# Design review: a minibinder for the GspE N-terminal domain

This site asks a binder to cover aromatic and aliphatic side chains that lie among amides, charged groups and loop backbone. Burying the nonpolar surface is generally favorable, but polar groups that lose their water need new partners. The target is a type II secretion system protein GspE N-terminal domain-containing protein from a Planctomycetota bacterium, and the binder is a helical protein of 90 residues.

Target sequence: MSSFNRTPRPKLGEILIDMGLVTEEQVQQALGVQETTKETLGSIMVDMGCLSDSDFTRTLVMEYQLPYIILENYELDEELASLLSAEFLHSHKLLPFDRIGDTLLCAVTEVPREEILEEITRQTGCKPGLYAASLSEVNRYLSHLAPLKQQVPAEAVDQS

Starting binder: MKKKSLKEKIIEKLKKMMELFKNGEIDWELVLFLFYELTEQISNDKDSSKKEKREITKMMAKLRKQIEEEYEKKQSKSGFSFFYFYFYYR

All structures and outcomes here are computed, with each effect inferred by comparing predicted complexes rather than measured.

At the start, the binder's second helix lies against target Arg58, Val61, Gln65, Tyr68 and Ile70. Its third helix follows the target loop from Glu72 to Glu75 and reaches Pro67 and Ile100, while its fourth meets target Tyr64 and Gln65.

## Round 1: p.Glu40Lys, p.Ala61Lys, p.Glu68Arg

With these three basic side chains added, predicted binding is weaker, and the starting design stays. Originally, binder Glu40 hydrogen-bonds to target Tyr68, binder Ala61 grazes target Tyr74, Ile100 and Tyr131, and binder Glu68 has no consistent partner. The variant cannot be placed reliably, so a lost hydrogen bond and a charge crowded against nonpolar surface are only possible causes.

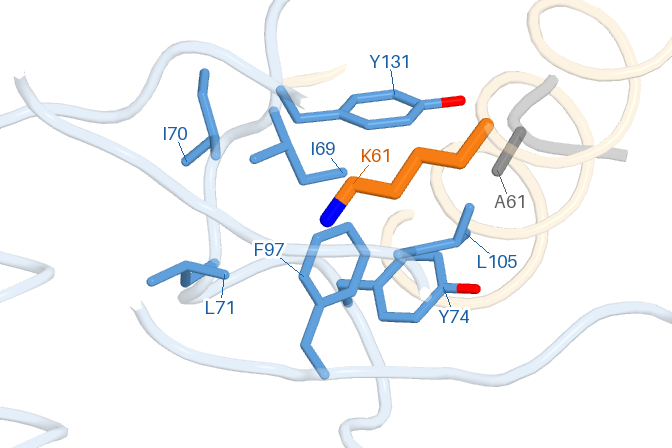
The p.Ala61Lys variant is overlaid on the earlier pose near target Tyr74, Leu105 and Tyr131, with the old side chain gray, the new one orange and target residues blue. The close-ups each come from a single predicted structure, whose polar contacts are dashed; the text counts only contacts that most of the models share.

## Round 2: p.Arg54Asn

Asparagine at binder position 54 is predicted to destabilize the complex and is not kept. From the third helix, the arginine hydrogen-bonds to the backbone of target Glu72 and lies along Asn73, Tyr74 and Glu75. A shorter side chain may anchor this particular design less well, though the variant's placement is too uncertain to tell.

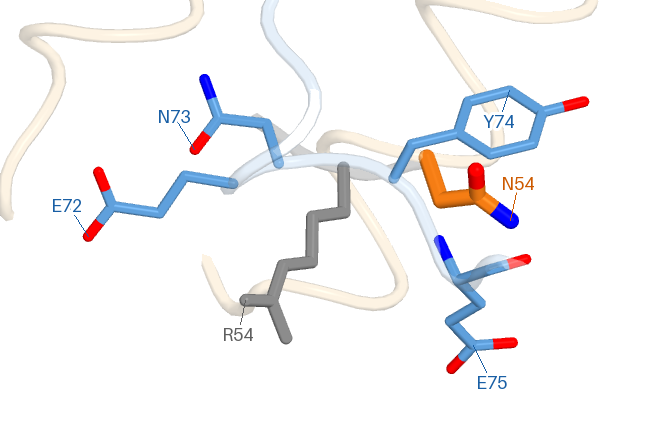
The p.Arg54Asn change is shown beside target Glu72, Asn73, Tyr74 and Glu75.

## Round 3: p.Lys53Glu

Reversing the charge at binder position 53 weakens predicted binding, so lysine stays. It has only a marginal contact with target Asn73, and the variant has no dependable pose. Repulsion from the loop's glutamates is conceivable, but the contacts do not explain the loss.

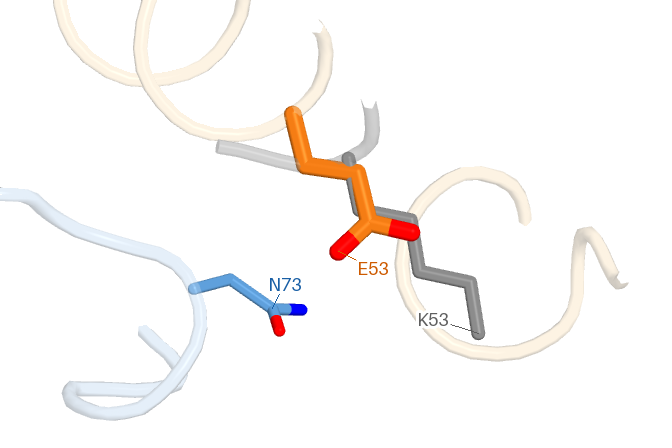
The p.Lys53Glu change is shown beside target Asn73.

## Round 4: p.Leu32Ile, p.Thr39Ile, p.Phe87Leu

These three aliphatic replacements leave predicted binding about the same and are not adopted. Although the binder shifts, its residue 32 still meets target Gln65, and its residue 39 still covers target Tyr68 and Ile70. Binder Leu87 loses the phenylalanine's contact with target Tyr64, which suggests that this contact is dispensable or its loss is offset.

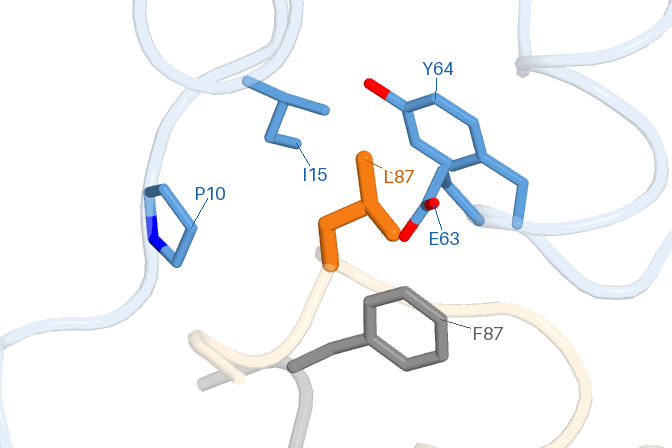
The p.Phe87Leu change is shown near target Pro10, Ile15, Glu63 and Tyr64, with the old binder overlaid on the new pose.

## Round 5: p.Glu29Leu, p.Glu40Ser, p.Glu72Pro

Replacing these three binder glutamates is predicted to destabilize the complex, and the set is dropped. Only Glu40 has a steady partner beforehand, target Tyr68. Serine may be too short to reach it, and proline may disturb the third helix, but the variant gives no trustworthy pose to support either idea.

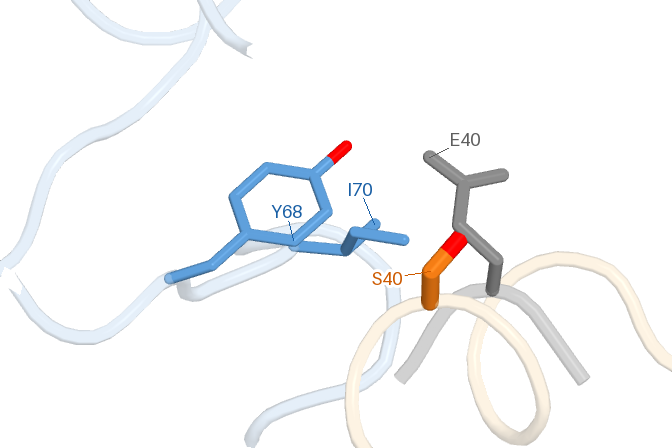
The p.Glu40Ser variant is overlaid on the earlier pose beside target Tyr68 and Ile70.

## Round 6: p.Ala61Val

With valine at binder position 61, predicted binding is much stronger, making this the best design so far. Alanine only skims target Tyr74, Ile100 and Tyr131, whereas valine rests against both tyrosines as the binder repositions. Its two extra methyl groups probably fill space beside the rings, burying nonpolar surface without burying a charge. Because the change comes alone, the gain belongs to it.

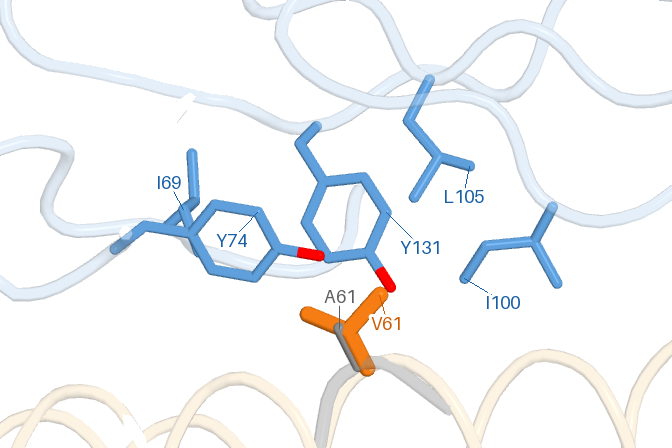
The p.Ala61Val change is shown among target Ile69, Tyr74, Ile100, Leu105 and Tyr131.

## Round 7: p.Arg54Lys, p.Lys62Asp, p.Tyr88Met

Together these changes make little difference to predicted binding and are left behind. In a shifted pose, binder Lys54 trades the hydrogen bond to target Glu72's backbone for a salt bridge with target Glu75. Binder residue 62 stays at the fringe of target Ile100, while binder Met88 loses the tyrosine's contacts with target Arg9, Val111, Pro112 and Leu117. Gains and losses may cancel.

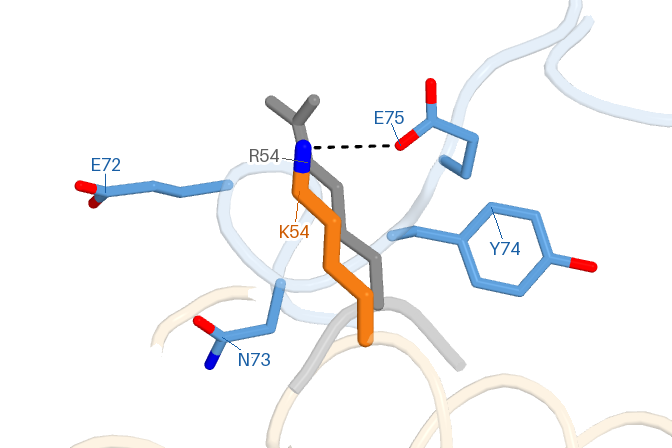
The p.Arg54Lys change is shown against target residues Glu72 through Glu75.

## Round 8: p.Lys50Ser, p.Thr57Phe, p.Lys58Val

These third-helix changes are predicted to destabilize the complex greatly and are discarded. Beforehand, binder Thr57 hydrogen-bonds to the backbone of target Asn73, binder Lys58 pairs with target Asp98, and both touch target Tyr74. Binder Lys50 only brushes target Glu72. The variant's position is unresolved, but phenylalanine and valine side chains cannot supply those polar interactions, and the ring may crowd the loop.

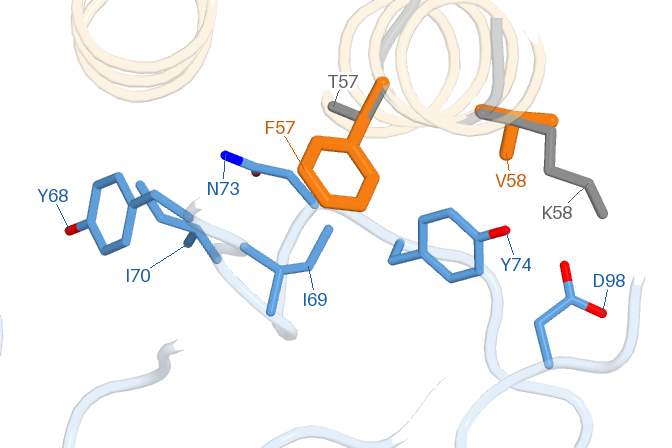
The p.Thr57Phe and p.Lys58Val changes are overlaid on the earlier pose near target Ile70, Asn73, Tyr74 and Asp98.

## Round 9: p.Tyr36Asp, p.Glu40Gln, p.Lys65Glu

This combination makes predicted binding far weaker and is rejected. The binder moves, its Asp36 loses the tyrosine's contact with target Met62, and its Gln40 no longer hydrogen-bonds to target Tyr68. Binder Glu65 bonds to target Tyr131 instead of Thr103 and lies against Ile100 and Leu105. Stripping water from carboxylates beside nonpolar residues is plausibly costly, although no change is isolated.

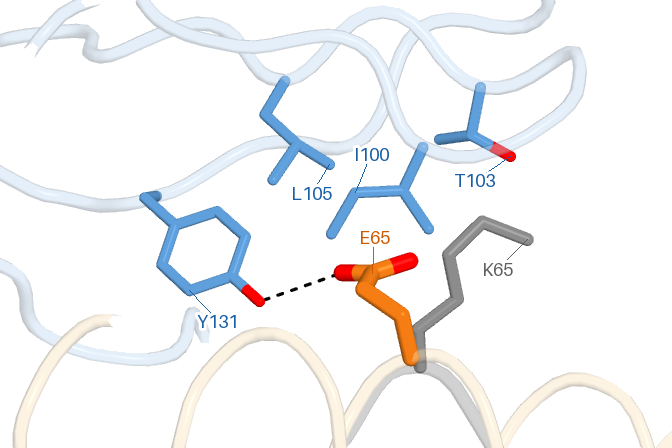
The p.Lys65Glu change is shown with target Ile100, Thr103, Leu105 and Tyr131.

## Round 10: p.Ser43Asp, p.Asn44Glu, p.Lys50Gln

These polar replacements are predicted to stabilize the complex, and all three join the best design so far. Binder Ser43 and Lys50 make only glancing contacts. In their place, Asp43 sits against target Ile70 and hydrogen-bonds to target Asn73, while Gln50 bonds to that same asparagine and the backbone of target Glu72. Binder residue 44 has no regular partner in either form. Better pairing of the loop's polar groups is the likely benefit of the set.

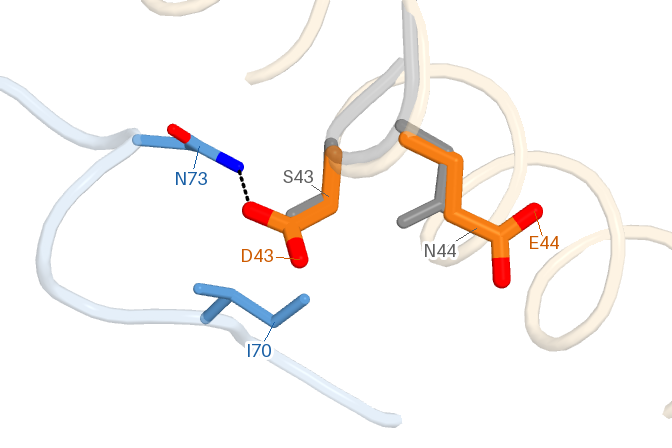
The p.Ser43Asp and p.Asn44Glu changes are shown with target Ile70 and Asn73.

## Round 11: p.Asp43Ile, p.Arg54Val, p.Arg64Lys

After these three changes, predicted binding is much weaker, and none is retained. Binder Ile43 and Val54 still touch the target loop but lose the hydrogen bonds to Asn73 and the Glu72 backbone, respectively. Binder Lys64 keeps the contact with target Pro67, while the salt bridge from binder Lys58 to target Asp98 disappears. Nonpolar contact seems a poor substitute for polar pairing here.

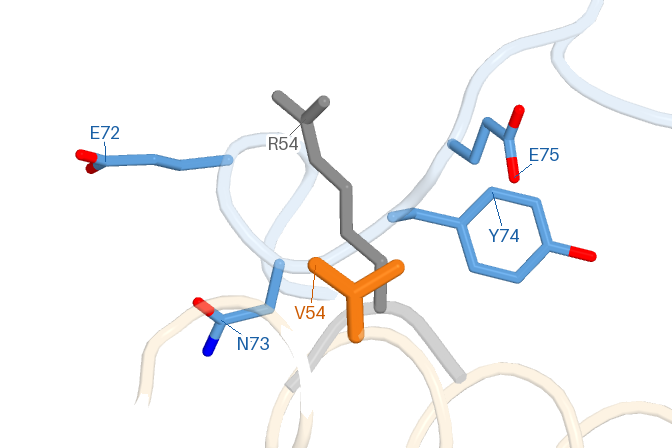
The p.Arg54Val change is shown beside target residues Glu72 through Glu75.

## Round 12: p.Phe33Val

Valine at binder position 33 leaves predicted binding essentially unchanged and is not carried forward. Both side chains reach target Met62 from the second helix, so an aromatic ring appears unnecessary there.

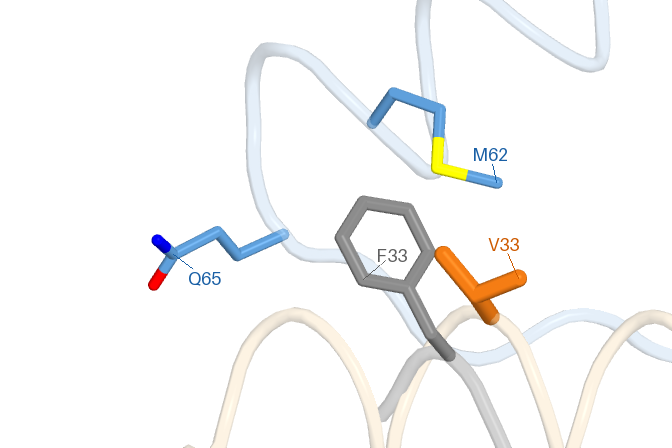
The p.Phe33Val change is shown near target Met62 and Gln65.

## Round 13: p.Leu32Ile, p.Phe33Glu, p.Phe35Glu

With these second-helix changes, predicted binding is stronger, and the variant becomes the best design so far. Binder Ile32 meets target Pro67 as well as Gln65, binder Glu33 remains against target Met62, and binder Glu35 gains a faint contact with target Pro67. Elsewhere, binder Lys65 gains a hydrogen bond to target Thr103. Glutamate may suit the interface edge better than phenylalanine, but the contributions cannot be separated.

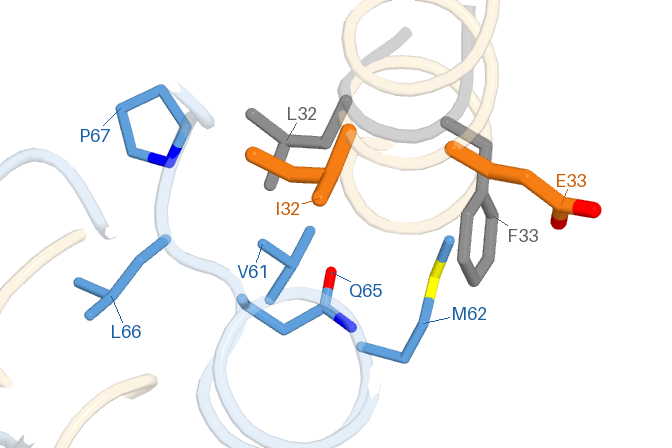
The p.Leu32Ile and p.Phe33Glu changes are shown with target Met62, Gln65 and Pro67.

## Round 14: p.Glu29Lys, p.Arg54Asn, p.Tyr86Trp

This trio is predicted neither to stabilize nor to destabilize the complex appreciably, and is set aside. Binder Lys29 loosens the contact with target Gln65, and binder Trp86 just reaches target Tyr64. Binder Asn54 gives up target Glu72 and Glu75 but hydrogen-bonds to the backbone of Tyr74, which may compensate.

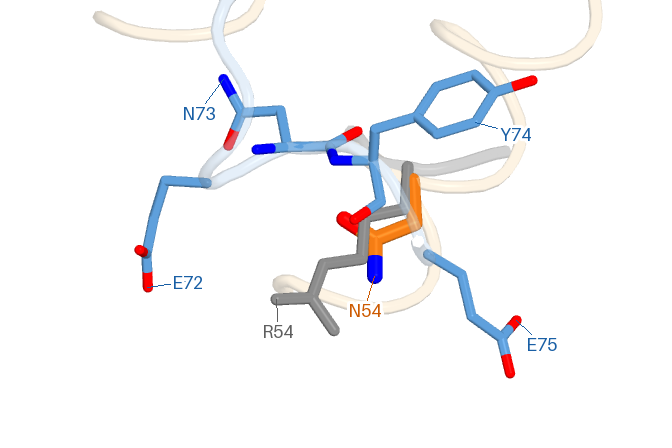
The p.Arg54Asn change is shown with target residues Glu72 through Glu75.

## Round 15: p.Arg54Asn

With asparagine at binder position 54 alone, predicted binding holds about level, and arginine stays. The backbone hydrogen bond again moves from target Glu72 to Tyr74. The same change is unfavorable in round 2, so its effect depends on the surrounding design. Contacts acquired since then may make the arginine less essential.

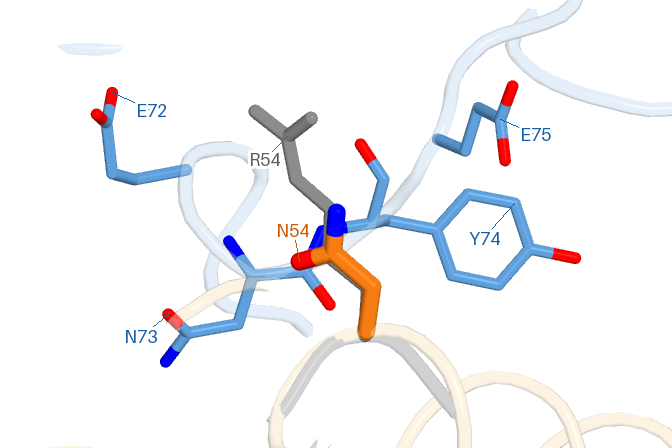
The lone p.Arg54Asn change is shown beside target Glu72, Asn73, Tyr74 and Glu75.

## Round 16: p.Lys53Ala, p.Arg54Asn, p.Arg64Lys

Shortening these three side chains weakens predicted binding, and the variant is dropped. Binder Ala53 still touches target Asn73, and binder Lys64 reaches target Tyr131 as well as Pro67. Binder Asn54, however, has neither a backbone hydrogen bond nor contact with target Tyr74. That looser hold may outweigh new hydrogen bonds from binder Trp28 and Tyr84 to target Gln65 and Glu114, respectively.

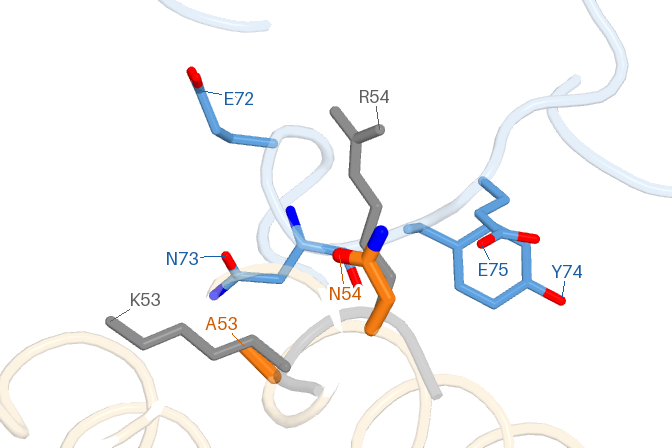
The p.Arg54Asn and p.Lys53Ala changes are shown beside target residues Glu72 through Glu75.

## Round 17: p.Ile32Leu, p.Glu35Met, p.Lys53Met

These nonpolar replacements are predicted to destabilize the complex markedly and are not kept. Binder Leu32 retains contact with target Gln65 and Pro67, and binder Met53 with target Asn73, while binder Met35 has no lasting partner. The binder shifts, and its Gln50 loses the hydrogen bond to target Asn73. That may contribute, but the local contacts hardly explain so large a loss.

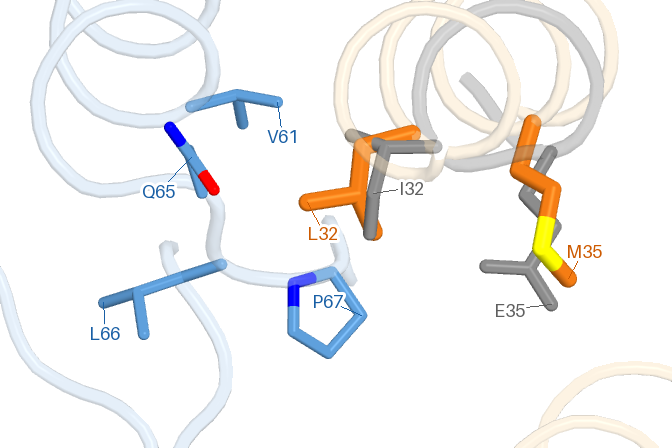
The p.Ile32Leu and p.Glu35Met changes are shown near target Val61, Gln65, Leu66 and Pro67.

## The resulting design

The best design overall comes from round 13, with predicted binding much stronger than at the start and a confidently modelled interface. It carries p.Leu32Ile, p.Phe33Glu, p.Phe35Glu, p.Ser43Asp, p.Asn44Glu, p.Lys50Gln and p.Ala61Val.

Final binder: MKKKSLKEKIIEKLKKMMELFKNGEIDWELVIELEYELTEQIDEDKDSSQKEKREITKMMVKLRKQIEEEYEKKQSKSGFSFFYFYFYYR

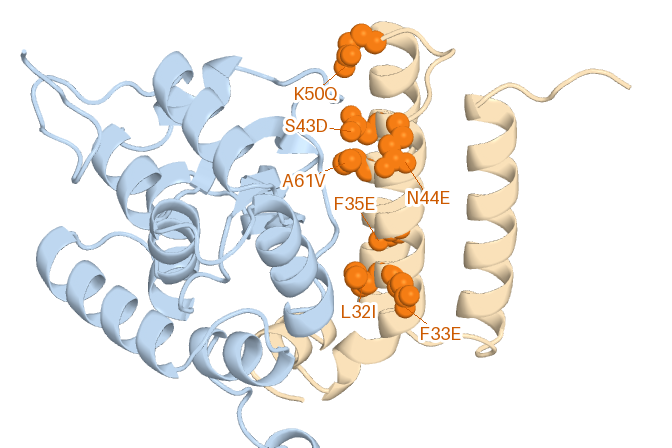
The whole final complex is shown with the target pale blue, the binder pale orange and side chains that differ from the start as orange spheres.

## What this target wants from a binder

The predictions favor a compact nonpolar contact flanked by polar partners. The clearest preference is for valine at binder position 61, against target Tyr74 and Tyr131. Along the target's Glu72 to Glu75 loop, they favor hydrogen-bonding side chains such as binder Asp43, Gln50, Arg54 and Thr57, with binder Lys58 pairing with target Asp98. Position 54 accepts lysine or asparagine in some settings, where each retains a polar interaction.

On the second helix, the favored design covers the target's Val61, Met62 and Tyr68 with Tyr36, and its Gln65 and Pro67 with Ile32. Binder positions 33 and 35 need no aromatic ring, and on the third helix binder Lys65 supplies a donor for target Thr103.

The predictions disfavor replacing the loop's polar partners with hydrophobic residues, putting acids at binder positions 36 and 65, or placing lysine at 61. These warnings come from grouped changes, so they are less certain for any single position. Glutamate at binder position 53 is disfavored on its own in the starting design.